# An antibody Fv against the nonstructural protein of Dulem virus 197

An aspartate on a short helix of the target faces opposite charges from the starting antibody: an arginine that forms a salt bridge with it, and another aspartate close by. The target is a nonstructural protein from Dulem virus 197, possibly a single domain of it, and the binder is a 230-residue Fv. All structures and outcomes here come from computation, and none from an experiment.

Target sequence: MTIFAIYDLKAKKFVSYYVVDNTADFIRSIVSLVNSGKEENNLVKYSDEFELYKIGVIDSIDGSISALHELVGLLSDFRGAVAHV

Starting design: VH: QVQLQQSGAELVRPGTSVKMSCKAAGYSLTGYLIGWIKQRPGHGLEWIGDIDIRNGKTNYNEKFKVKATLTADTSSVTAYMQLSSLTSEDSAIYYCTRSLTIGFDYWGQGTLVTVSA VL: DIVMTQSPSSLAMSVGQKVTLSCKSSQSVFSPQEQVNYLAWYQQKPGQSPKMLVYFANFQDSGVPDRFIGSGSGTDFTLTISSVQAEDLADYFCQQRLNGRSTFGAGTKLELK

The two are predicted to dock like this:
Amino acid sequence: MTIFAIYDLKAKKFVSYYVVDNTADFIRSIVSLVNSGKEENNLVKYSDEFELYKIGVIDSIDGSISALHELVGLLSDFRGAVAHV
Amino acid sequence: QVQLQQSGAELVRPGTSVKMSCKAAGYSLTGYLIGWIKQRPGHGLEWIGDIDIRNGKTNYNEKFKVKATLTADTSSVTAYMQLSSLTSEDSAIYYCTRSLTIGFDYWGQGTLVTVSA
Amino acid sequence: DIVMTQSPSSLAMSVGQKVTLSCKSSQSVFSPQEQVNYLAWYQQKPGQSPKMLVYFANFQDSGVPDRFIGSGSGTDFTLTISSVQAEDLADYFCQQRLNGRSTFGAGTKLELK
Repeated sequence: MTIFAIYDLKAKKFVSYYVVDNTADFIRSIVSLVNSGKEENNLVKYSDEFELYKIGVIDSIDGSISALHELVGLLSDFRGAVAHV
Repeated sequence: QVQLQQSGAELVRPGTSVKMSCKAAGYSLTGYLIGWIKQRPGHGLEWIGDIDIRNGKTNYNEKFKVKATLTADTSSVTAYMQLSSLTSEDSAIYYCTRSLTIGFDYWGQGTLVTVSA
Repeated sequence: DIVMTQSPSSLAMSVGQKVTLSCKSSQSVFSPQEQVNYLAWYQQKPGQSPKMLVYFANFQDSGVPDRFIGSGSGTDFTLTISSVQAEDLADYFCQQRLNGRSTFGAGTKLELK
């Protein structure tokens, strides 16, 4: 499983965490959210103020967690992105 | 907006060393992973390695582990690559890139290295 | 190392034609742990630095024209240009980065008739 987190550039801290078993589906959901036009969601309205990180991997057999600090992208980098099946 | 500014072209003799720079501007403290890519004329692209500017941690392609040395200066947000024991096979364009989980999304303009007797 | 094999090595097409570029890896670039293919496509126009077109095999990067479509999984990948334009004259490279280690294909040169 992979651990993702959203970093708030203005608050200078991580604000959301996601544990996912399918990275492609998760990134597809991020692309869909950012392009949704749902401006009541701050991640959509202020997408240029948030970064997405991969911060860890969980071994499904022994439950160990490996720390990472990998930038996936700024949320606004996903505006106009399209995932094809 | 991310910008990667690379040092100018180098004309050097065989058996010497060369050091080039890549200065990053316009992106946050959290996106400091810089990749290095070699392109020879008429050849494809070869990944040399990555460096995290924040802590100097490196990840090398084994092919280049002896040839290339990656370093960084956190305060100036600058990555460096030194190539040692130069031969004609080291004549290439060398790009620095922003290295993301998804791939290399920003590329510097390249540094041309020419190794000539 | 995972060897990336691209075909054809070069190709000449007329404006408006559909182009399909092939990229094959010597080993799967699919991560079962992450459920994602670590496969990207780059365009390099003459005299320019490469530009990313596609990541995770089938995610079109932001600002890339809709005609560029990545597909495939495991070891077999394609980049389709649904209707080639004059500005698409370039070299095209595939790249894997499974486990943080990158290798590139030798490229496909796209020429216009």

Binder residues are marked HC (heavy chain) or LC (light chain), and unmarked residues belong to the target. Numbering runs sequentially along each chain and follows no antibody scheme.

That target aspartate is Asp77, and its neighbours are HC Arg98 and HC Asp105. Nearby, CDR-H3 meets the strand from Glu70 to Val72. CDR-L1 reaches Thr23 and Lys54, while CDR-L2 covers the helix around Ile27 and the strand from Val82 to His84. Each variant is made from, and compared with, the parent, meaning the best design so far.

## The heavy-chain loops and their light-chain neighbours

With HC Ser28Thr and HC Leu29Ile, the Fv is predicted to bind better. HC Ser28 only brushes Leu9 and Glu51, whereas threonine, with its extra methyl group, rests against Leu9. HC position 29 has no lasting target contact before or after, and LC Phe59 loses Val31. The added nonpolar contact is a plausible cause, though the mutations are not tested separately. Both carry forward.

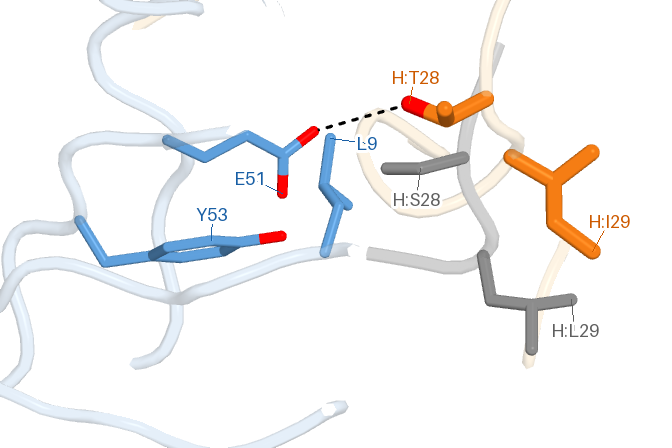
HC Ser28Thr and HC Leu29Ile near Leu9, Glu51 and Tyr53, with old side chains in gray, new ones in orange and target residues in blue. In every panel, a dashed line is a polar contact in that particular model; the text counts only contacts that most of the models share.

HC Leu100Arg with LC Ser62Gly sends computed binding sharply down, and the complex can no longer be modelled reliably. In the parent, HC Leu100 lies against Leu71, and LC Ser62 hydrogen-bonds to the backbone of Asp77 and Arg79. Putting a charge against a leucine could be costly, as could removing the serine hydroxyl. The parent stays.

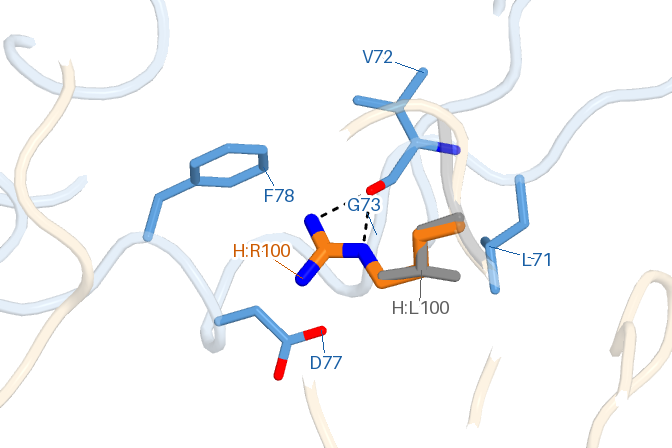
HC Leu100Arg with Leu71, Val72, Gly73, Asp77 and Phe78.

The pairing of HC Gly31Ile and HC Arg54Tyr is expected to reduce affinity and is not kept. HC Arg54 lies along His69 and hydrogen-bonds to it, but tyrosine does neither. Isoleucine finds no stable partner where HC Gly31 grazes Glu51 and Leu71. HC Thr30 also loses its hydrogen bond to Glu51, and LC Val36 leaves Ala24, so the added bulk comes with a sparser interface.

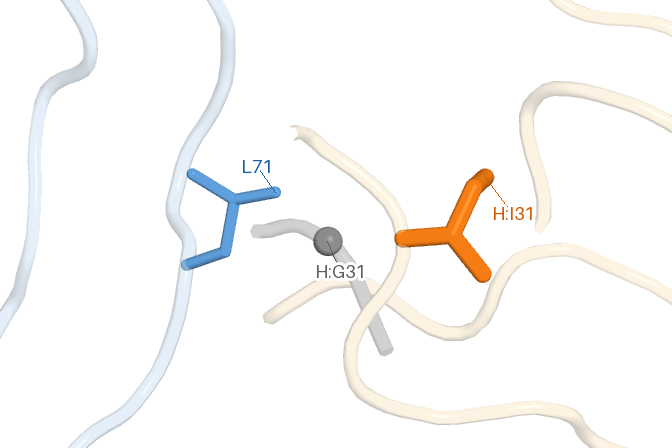
HC Gly31Ile beside Leu71.

A variant carrying HC Thr30Asp, LC Glu34Asp and LC Tyr55Arg is predicted to bind worse and is dropped. HC Asp30 gives up the threonine's hydrogen bonds to Glu51 and Tyr53, perhaps because Glu51 repels another acid. LC Asp34 keeps the Thr23 backbone bonds and Lys54 salt bridge, and adds a hydrogen bond to Thr2.

LC Arg55 reaches Val72, Asp77 and Phe78, where tyrosine makes only slight contacts. Its salt bridge to Asp77, however, comes as HC Arg98 loses its own, and HC Thr101 no longer hydrogen-bonds to Glu70.

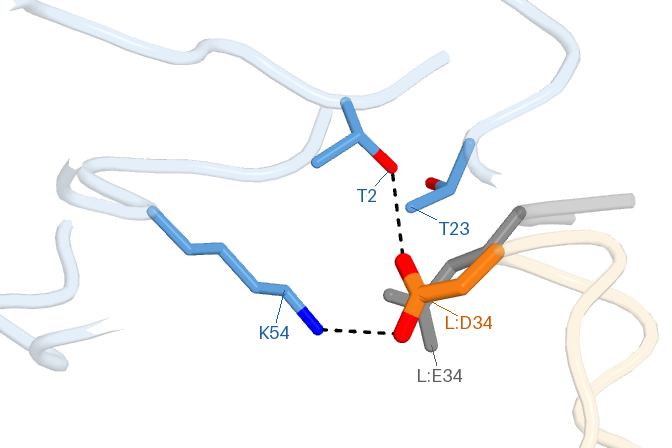
LC Glu34Asp with Thr2, Thr23 and Lys54.

Computed binding goes down when HC Thr28Ser is combined with LC Asp61Asn, so the parent stands. Returning to serine removes the Leu9 contact, which fits a useful role for the threonine methyl. LC Asn61 also lacks the faint contact that aspartate has with Gly80 and Ala81, and may share responsibility.

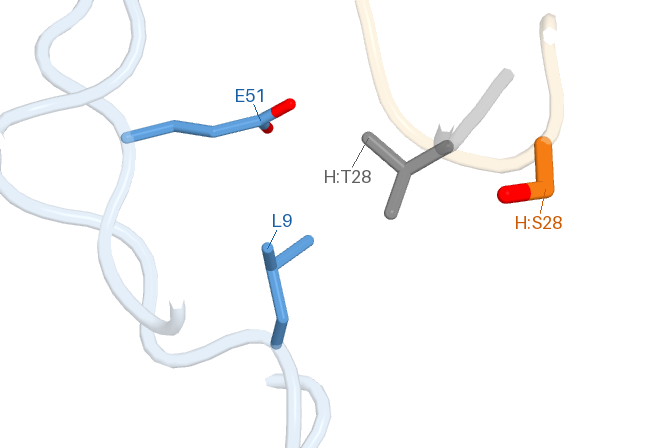
HC Thr28Ser near Leu9 and Glu51.

## CDR-L1, CDR-L2 and the heavy-chain rim

HC Gly31Leu plus LC Gln35Val is predicted to bind far worse, with no dependable placement on the target, and is discarded. The parent's LC Gln35 leans on Asn22, a polar neighbour that a short, branched valine may suit poorly. Leucine could also crowd the space at HC position 31 beside Glu51 and Leu71.

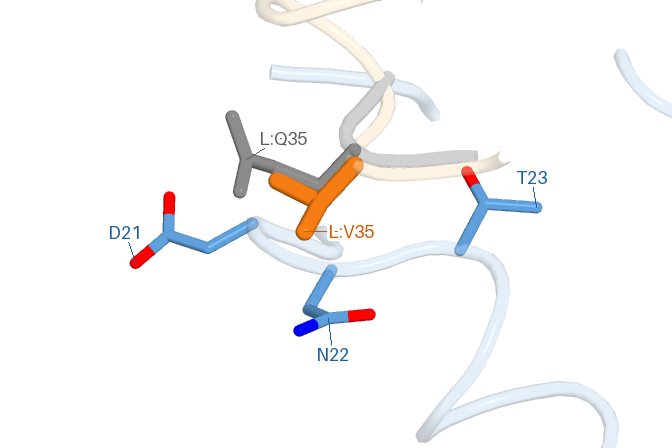
LC Gln35Val with Asp21, Asn22 and Thr23.

Together, LC Phe59Leu and LC Asp61His are expected to reduce affinity. The LC Phe59 ring spans Ala24, Ile27, Arg28 and Ala83, joining the helix to the terminal strand, while the smaller leucine only skims Ile27, Ala81 and Val82. LC His61 gains a hydrogen bond to Asp77, but LC Asn58 loses its backbone pairing with His84. Losing the broad aromatic surface probably outweighs the gains, and neither mutation is retained.

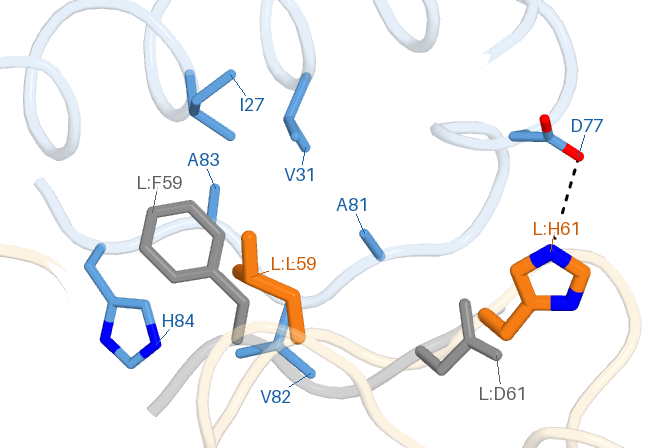
LC Phe59Leu and LC Asp61His among Ile27, Val31, Asp77 and Ala81 to His84.

For HC Gly31Leu with LC Ser62Ala, computed binding falls steeply and the binding mode is uncertain. Alanine lacks the hydroxyl with which LC Ser62 holds the backbone of Asp77 and Arg79. Each position has already featured in a large predicted loss, so either could be responsible. The parent is unchanged.

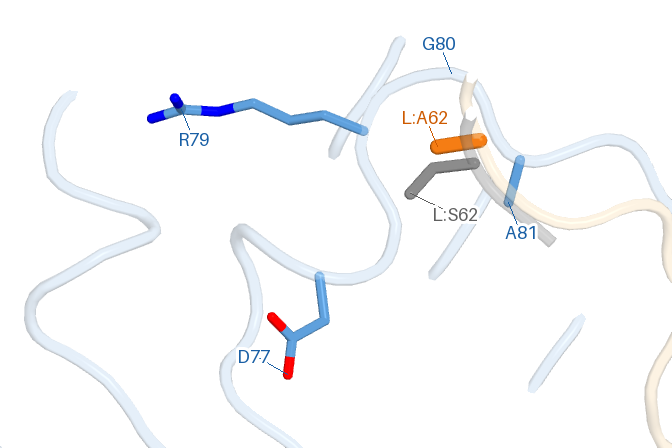
LC Ser62Ala beside Asp77, Arg79, Gly80 and Ala81.

LC Gln33Thr and LC Glu34Gln are expected to reduce affinity greatly, leaving no trustworthy model of the complex, and are set aside. LC Gln33 has only glancing contact with Met1 and Asp21. LC Glu34 does more, bonding to Thr23 through its backbone and forming a salt bridge with Lys54. Glutamine has nearly the same shape but no charge, which makes the salt bridge the likelier loss.

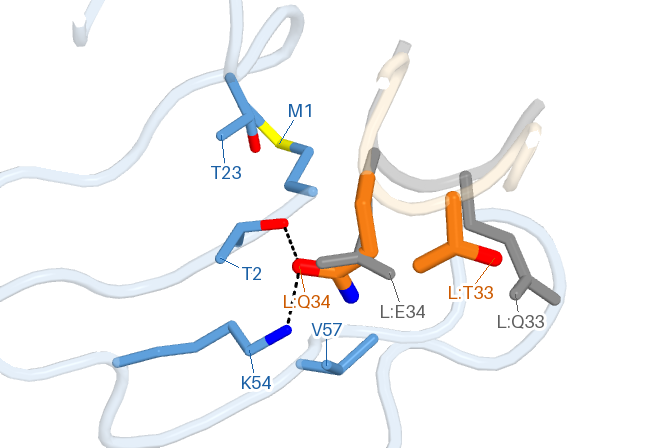
LC Glu34Gln and LC Gln33Thr with Met1, Thr2, Thr23, Lys54 and Val57.

The combination of HC Thr28Ser, HC Thr101Ala and LC Gln60Leu is predicted to bind much worse, without a credible bound arrangement. HC Thr101 normally hydrogen-bonds to Glu70 and the Leu71 backbone and nestles against Val72. Alanine could keep the main-chain pairing but has no hydroxyl. The other mutations alter the residues that meet Leu9 and Val82, so the cost cannot be assigned to one site. None is kept.

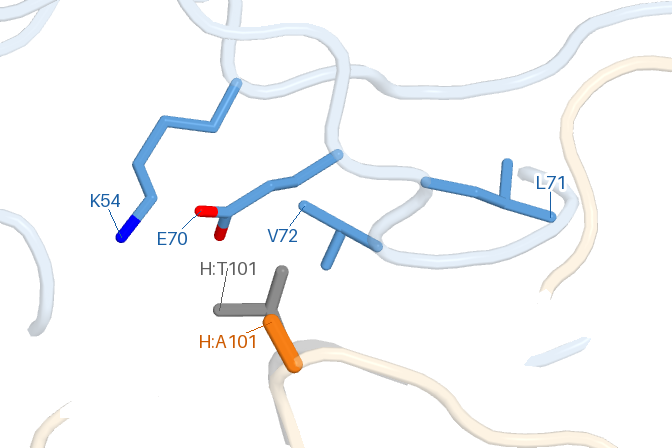
HC Thr101Ala with Lys54, Glu70, Leu71 and Val72.

Computed binding drops a long way with HC Gly31Tyr and LC Glu34Asn, and the parent remains. The complex is too uncertain for its contacts to be read. Asparagine removes the charge facing Lys54, as glutamine does, while tyrosine puts a large ring where glycine approaches Glu51 and Leu71. Either might disrupt the fit.

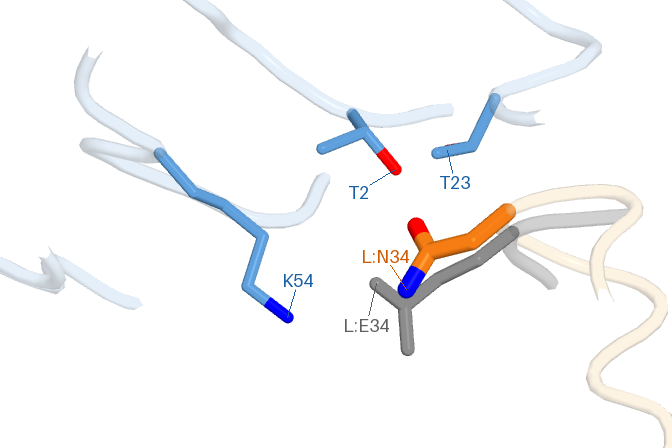
LC Glu34Asn, laid onto the parent's pose, with Thr2, Thr23 and Lys54.

## Around Asp77 and the terminal strand

HC Ile102Arg with LC Asn58Gln is expected to enhance affinity, and this variant becomes the parent. HC Ile102 hardly reaches Val72. Arginine lies along it, hydrogen-bonds to its backbone and forms a salt bridge with Asp77, using both its long stem and its charged tip.

LC Gln58 gives up the asparagine's hydrogen bonds to His84, and LC Gln60 loses its backbone pairing with Val82. Elsewhere, LC Gln35 pairs with the Ala24 backbone and LC Tyr55 settles against Phe78. The arginine seems the likelier source of the gain, although no variant isolates it.

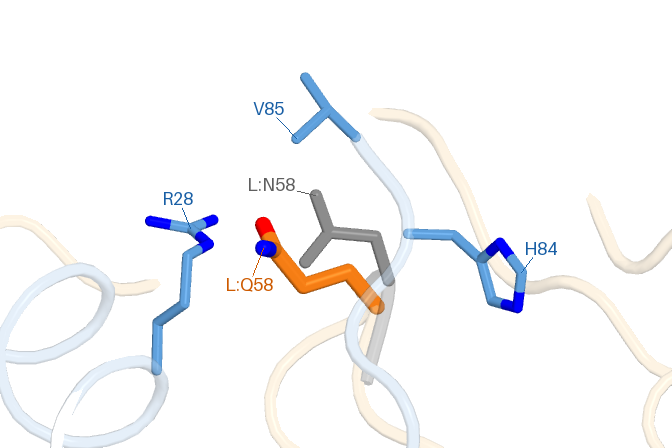
LC Asn58Gln near Arg28, His84 and Val85.

With HC Tyr32Arg, HC Arg102Asp and LC Val36Ile, the Fv is predicted to bind far worse and has no convincing position on the target. Aspartate puts a negative charge where HC Arg102 pairs with Asp77, an acid already close to HC Asp105, so repulsion is a reasonable inference. HC Tyr32 has no stable contact to lose, while LC Val36 sits against Thr23, where isoleucine might fit less well. The parent holds.

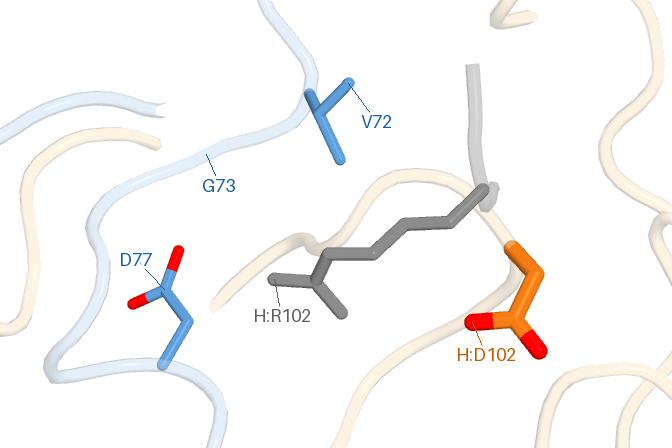
HC Arg102Asp with Val72, Gly73 and Asp77.

LC Tyr38Glu, LC Gln60Phe and LC Ser62Tyr lower computed binding and are not carried forward. LC Glu38 loses the tyrosine's hydrogen bond to Lys54 and forms no salt bridge in its place, perhaps because it is too short. LC Phe60 gains contact with Val82 and Ala83. LC Tyr62 lies over Asp77 and Arg79 but lacks the serine's hydrogen bond to the Arg79 backbone. The HC Arg98 salt bridge and the LC Gln35 bond to Ala24 also go. The new ring contacts apparently do not make up for the polar ones.

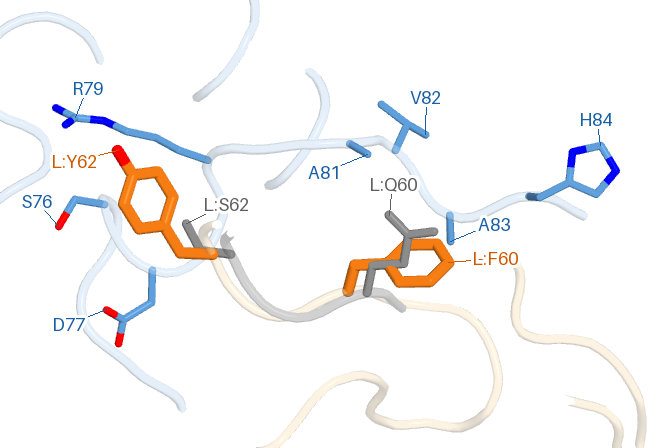
LC Gln60Phe and LC Ser62Tyr with Ser76, Asp77, Arg79 and Ala81 to His84.

Computed binding goes up with HC Tyr32Arg, HC Leu100Ile and LC Gln60Met, and all three pass into the parent. The flexible, nonpolar LC Met60 rests against His84, which glutamine only brushes. HC Ile100 keeps the Leu71 contact, and HC Arg32 has no consistent partner.

Around them, HC Thr101 regains Val72 and a hydrogen bond to the Leu71 backbone, and HC Arg102 reaches Phe78, although HC Arg98 loses its salt bridge to Asp77. A better-seated CDR-H3 may contribute alongside the methionine. The result also shows that HC Tyr32Arg, part of an earlier large loss, can be tolerated.

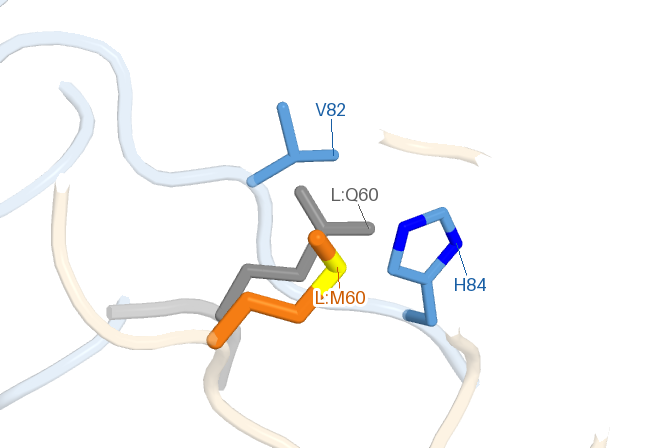
LC Gln60Met beside Val82 and His84.

## The Leu71 strand and the Ile27 helix

HC Leu33Glu with the reversion HC Ile100Leu is expected to reduce affinity severely, so the parent is retained. Either residue at HC position 100 touches Leu71, and neither at HC position 33 holds the target. HC Thr101, however, loses Val72 and its side-chain hydrogen bonds to Glu70 and Leu71, while the HC Arg98 salt bridge returns. Leucine serves at HC position 100 in earlier parents, so the glutamate may be unsettling the loops indirectly. The contacts alone do not account for so large a drop.

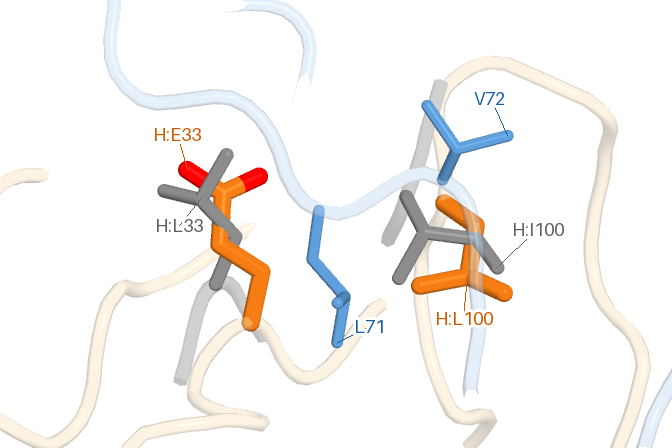
HC Ile100Leu and HC Leu33Glu with Leu71 and Val72.

The variant with HC Gly31Phe and LC Phe56His is predicted to bind worse and is not adopted. LC His56 still meets Ile27, though a more polar ring may suit that side chain less. HC Phe31 finds no lasting contact where glycine skims Tyr53 and Leu71. HC Arg32 now touches His69, but HC Thr101 loses its hydrogen bond to Glu70, suggesting a shift in the heavy-chain loops.

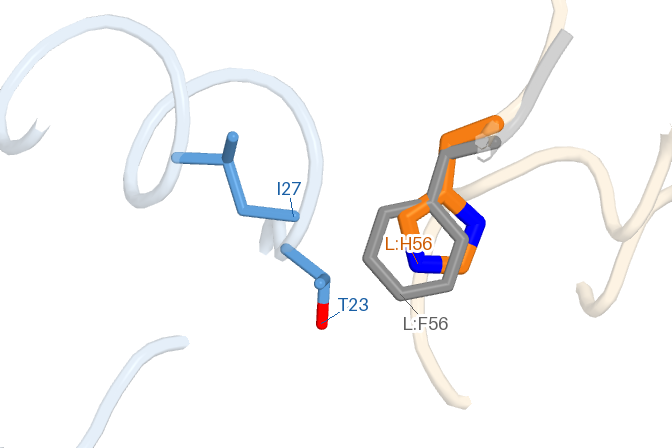
LC Phe56His beside Thr23 and Ile27.

LC Gln35Asn, LC Tyr55Trp and LC Ser62Phe bring computed binding down substantially, leaving the parent in place. LC Asn35 hydrogen-bonds to Asn22 but lacks the backbone pairing with Ala24. LC Trp55 adds Ile27 to the Phe78 contact, while HC Arg102 loses Phe78, possibly displaced by the larger ring. LC Phe62 touches Arg79 without hydrogen-bonding to it and leaves Asp77. The HC Thr101 bond to Glu70 and the LC Gln33 contact with Val57 disappear too.

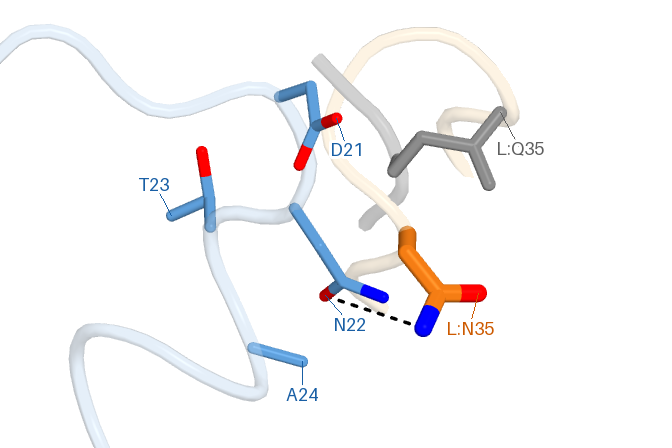
LC Gln35Asn with Asp21, Asn22, Thr23 and Ala24.

## The whole interface

The best design carries HC Ser28Thr, HC Leu29Ile, HC Tyr32Arg, HC Leu100Ile, HC Ile102Arg, LC Asn58Gln and LC Gln60Met. It is predicted to bind far better than the starting Fv, and its interface is modelled with confidence.

Final design: VH: QVQLQQSGAELVRPGTSVKMSCKAAGYTITGRLIGWIKQRPGHGLEWIGDIDIRNGKTNYNEKFKVKATLTADTSSVTAYMQLSSLTSEDSAIYYCTRSITRGFDYWGQGTLVTVSA VL: DIVMTQSPSSLAMSVGQKVTLSCKSSQSVFSPQEQVNYLAWYQQKPGQSPKMLVYFAQFMDSGVPDRFIGSGSGTDFTLTISSVQAEDLADYFCQQRLNGRSTFGAGTKLELK

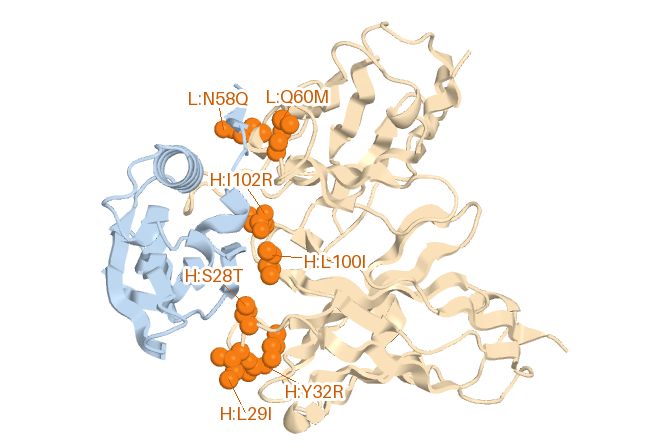
The final complex, with the target in pale blue, the binder in pale orange and side chains that differ from the start as orange spheres.

Because mutations always arrive in groups, the preferences at single positions are inferences. In CDR-H3, the predictions favor an aliphatic HC residue 100 against Leu71, the hydroxyl of HC Thr101 for Glu70 and the Leu71 backbone, and a long, positive HC Arg102 for Val72, Asp77 and Phe78. The HC Arg98 salt bridge appears dispensable in that setting. At the rim, they favor HC Thr28 and HC Thr30 by Glu51 and Tyr53, and HC Arg54 at His69.

On the light chain, they favor an acid at LC position 34 and LC Tyr38 for Lys54, with LC Gln35 beside Asn22 and Ala24. LC Tyr55, LC Phe56 and LC Phe59 supply aromatic cover for Phe78 and the Ile27 helix, LC Met60 meets His84, and the small hydroxyl of LC Ser62 bonds to the Arg79 backbone.

The predictions argue against bulk in place of HC Gly31, a neutral amide at LC position 34, replacing LC Ser62, a charge at HC position 100, and acids at HC positions 30, 33 or 102. Across this site, they tend to disfavor larger side chains that add surface contact at the expense of existing hydrogen bonds.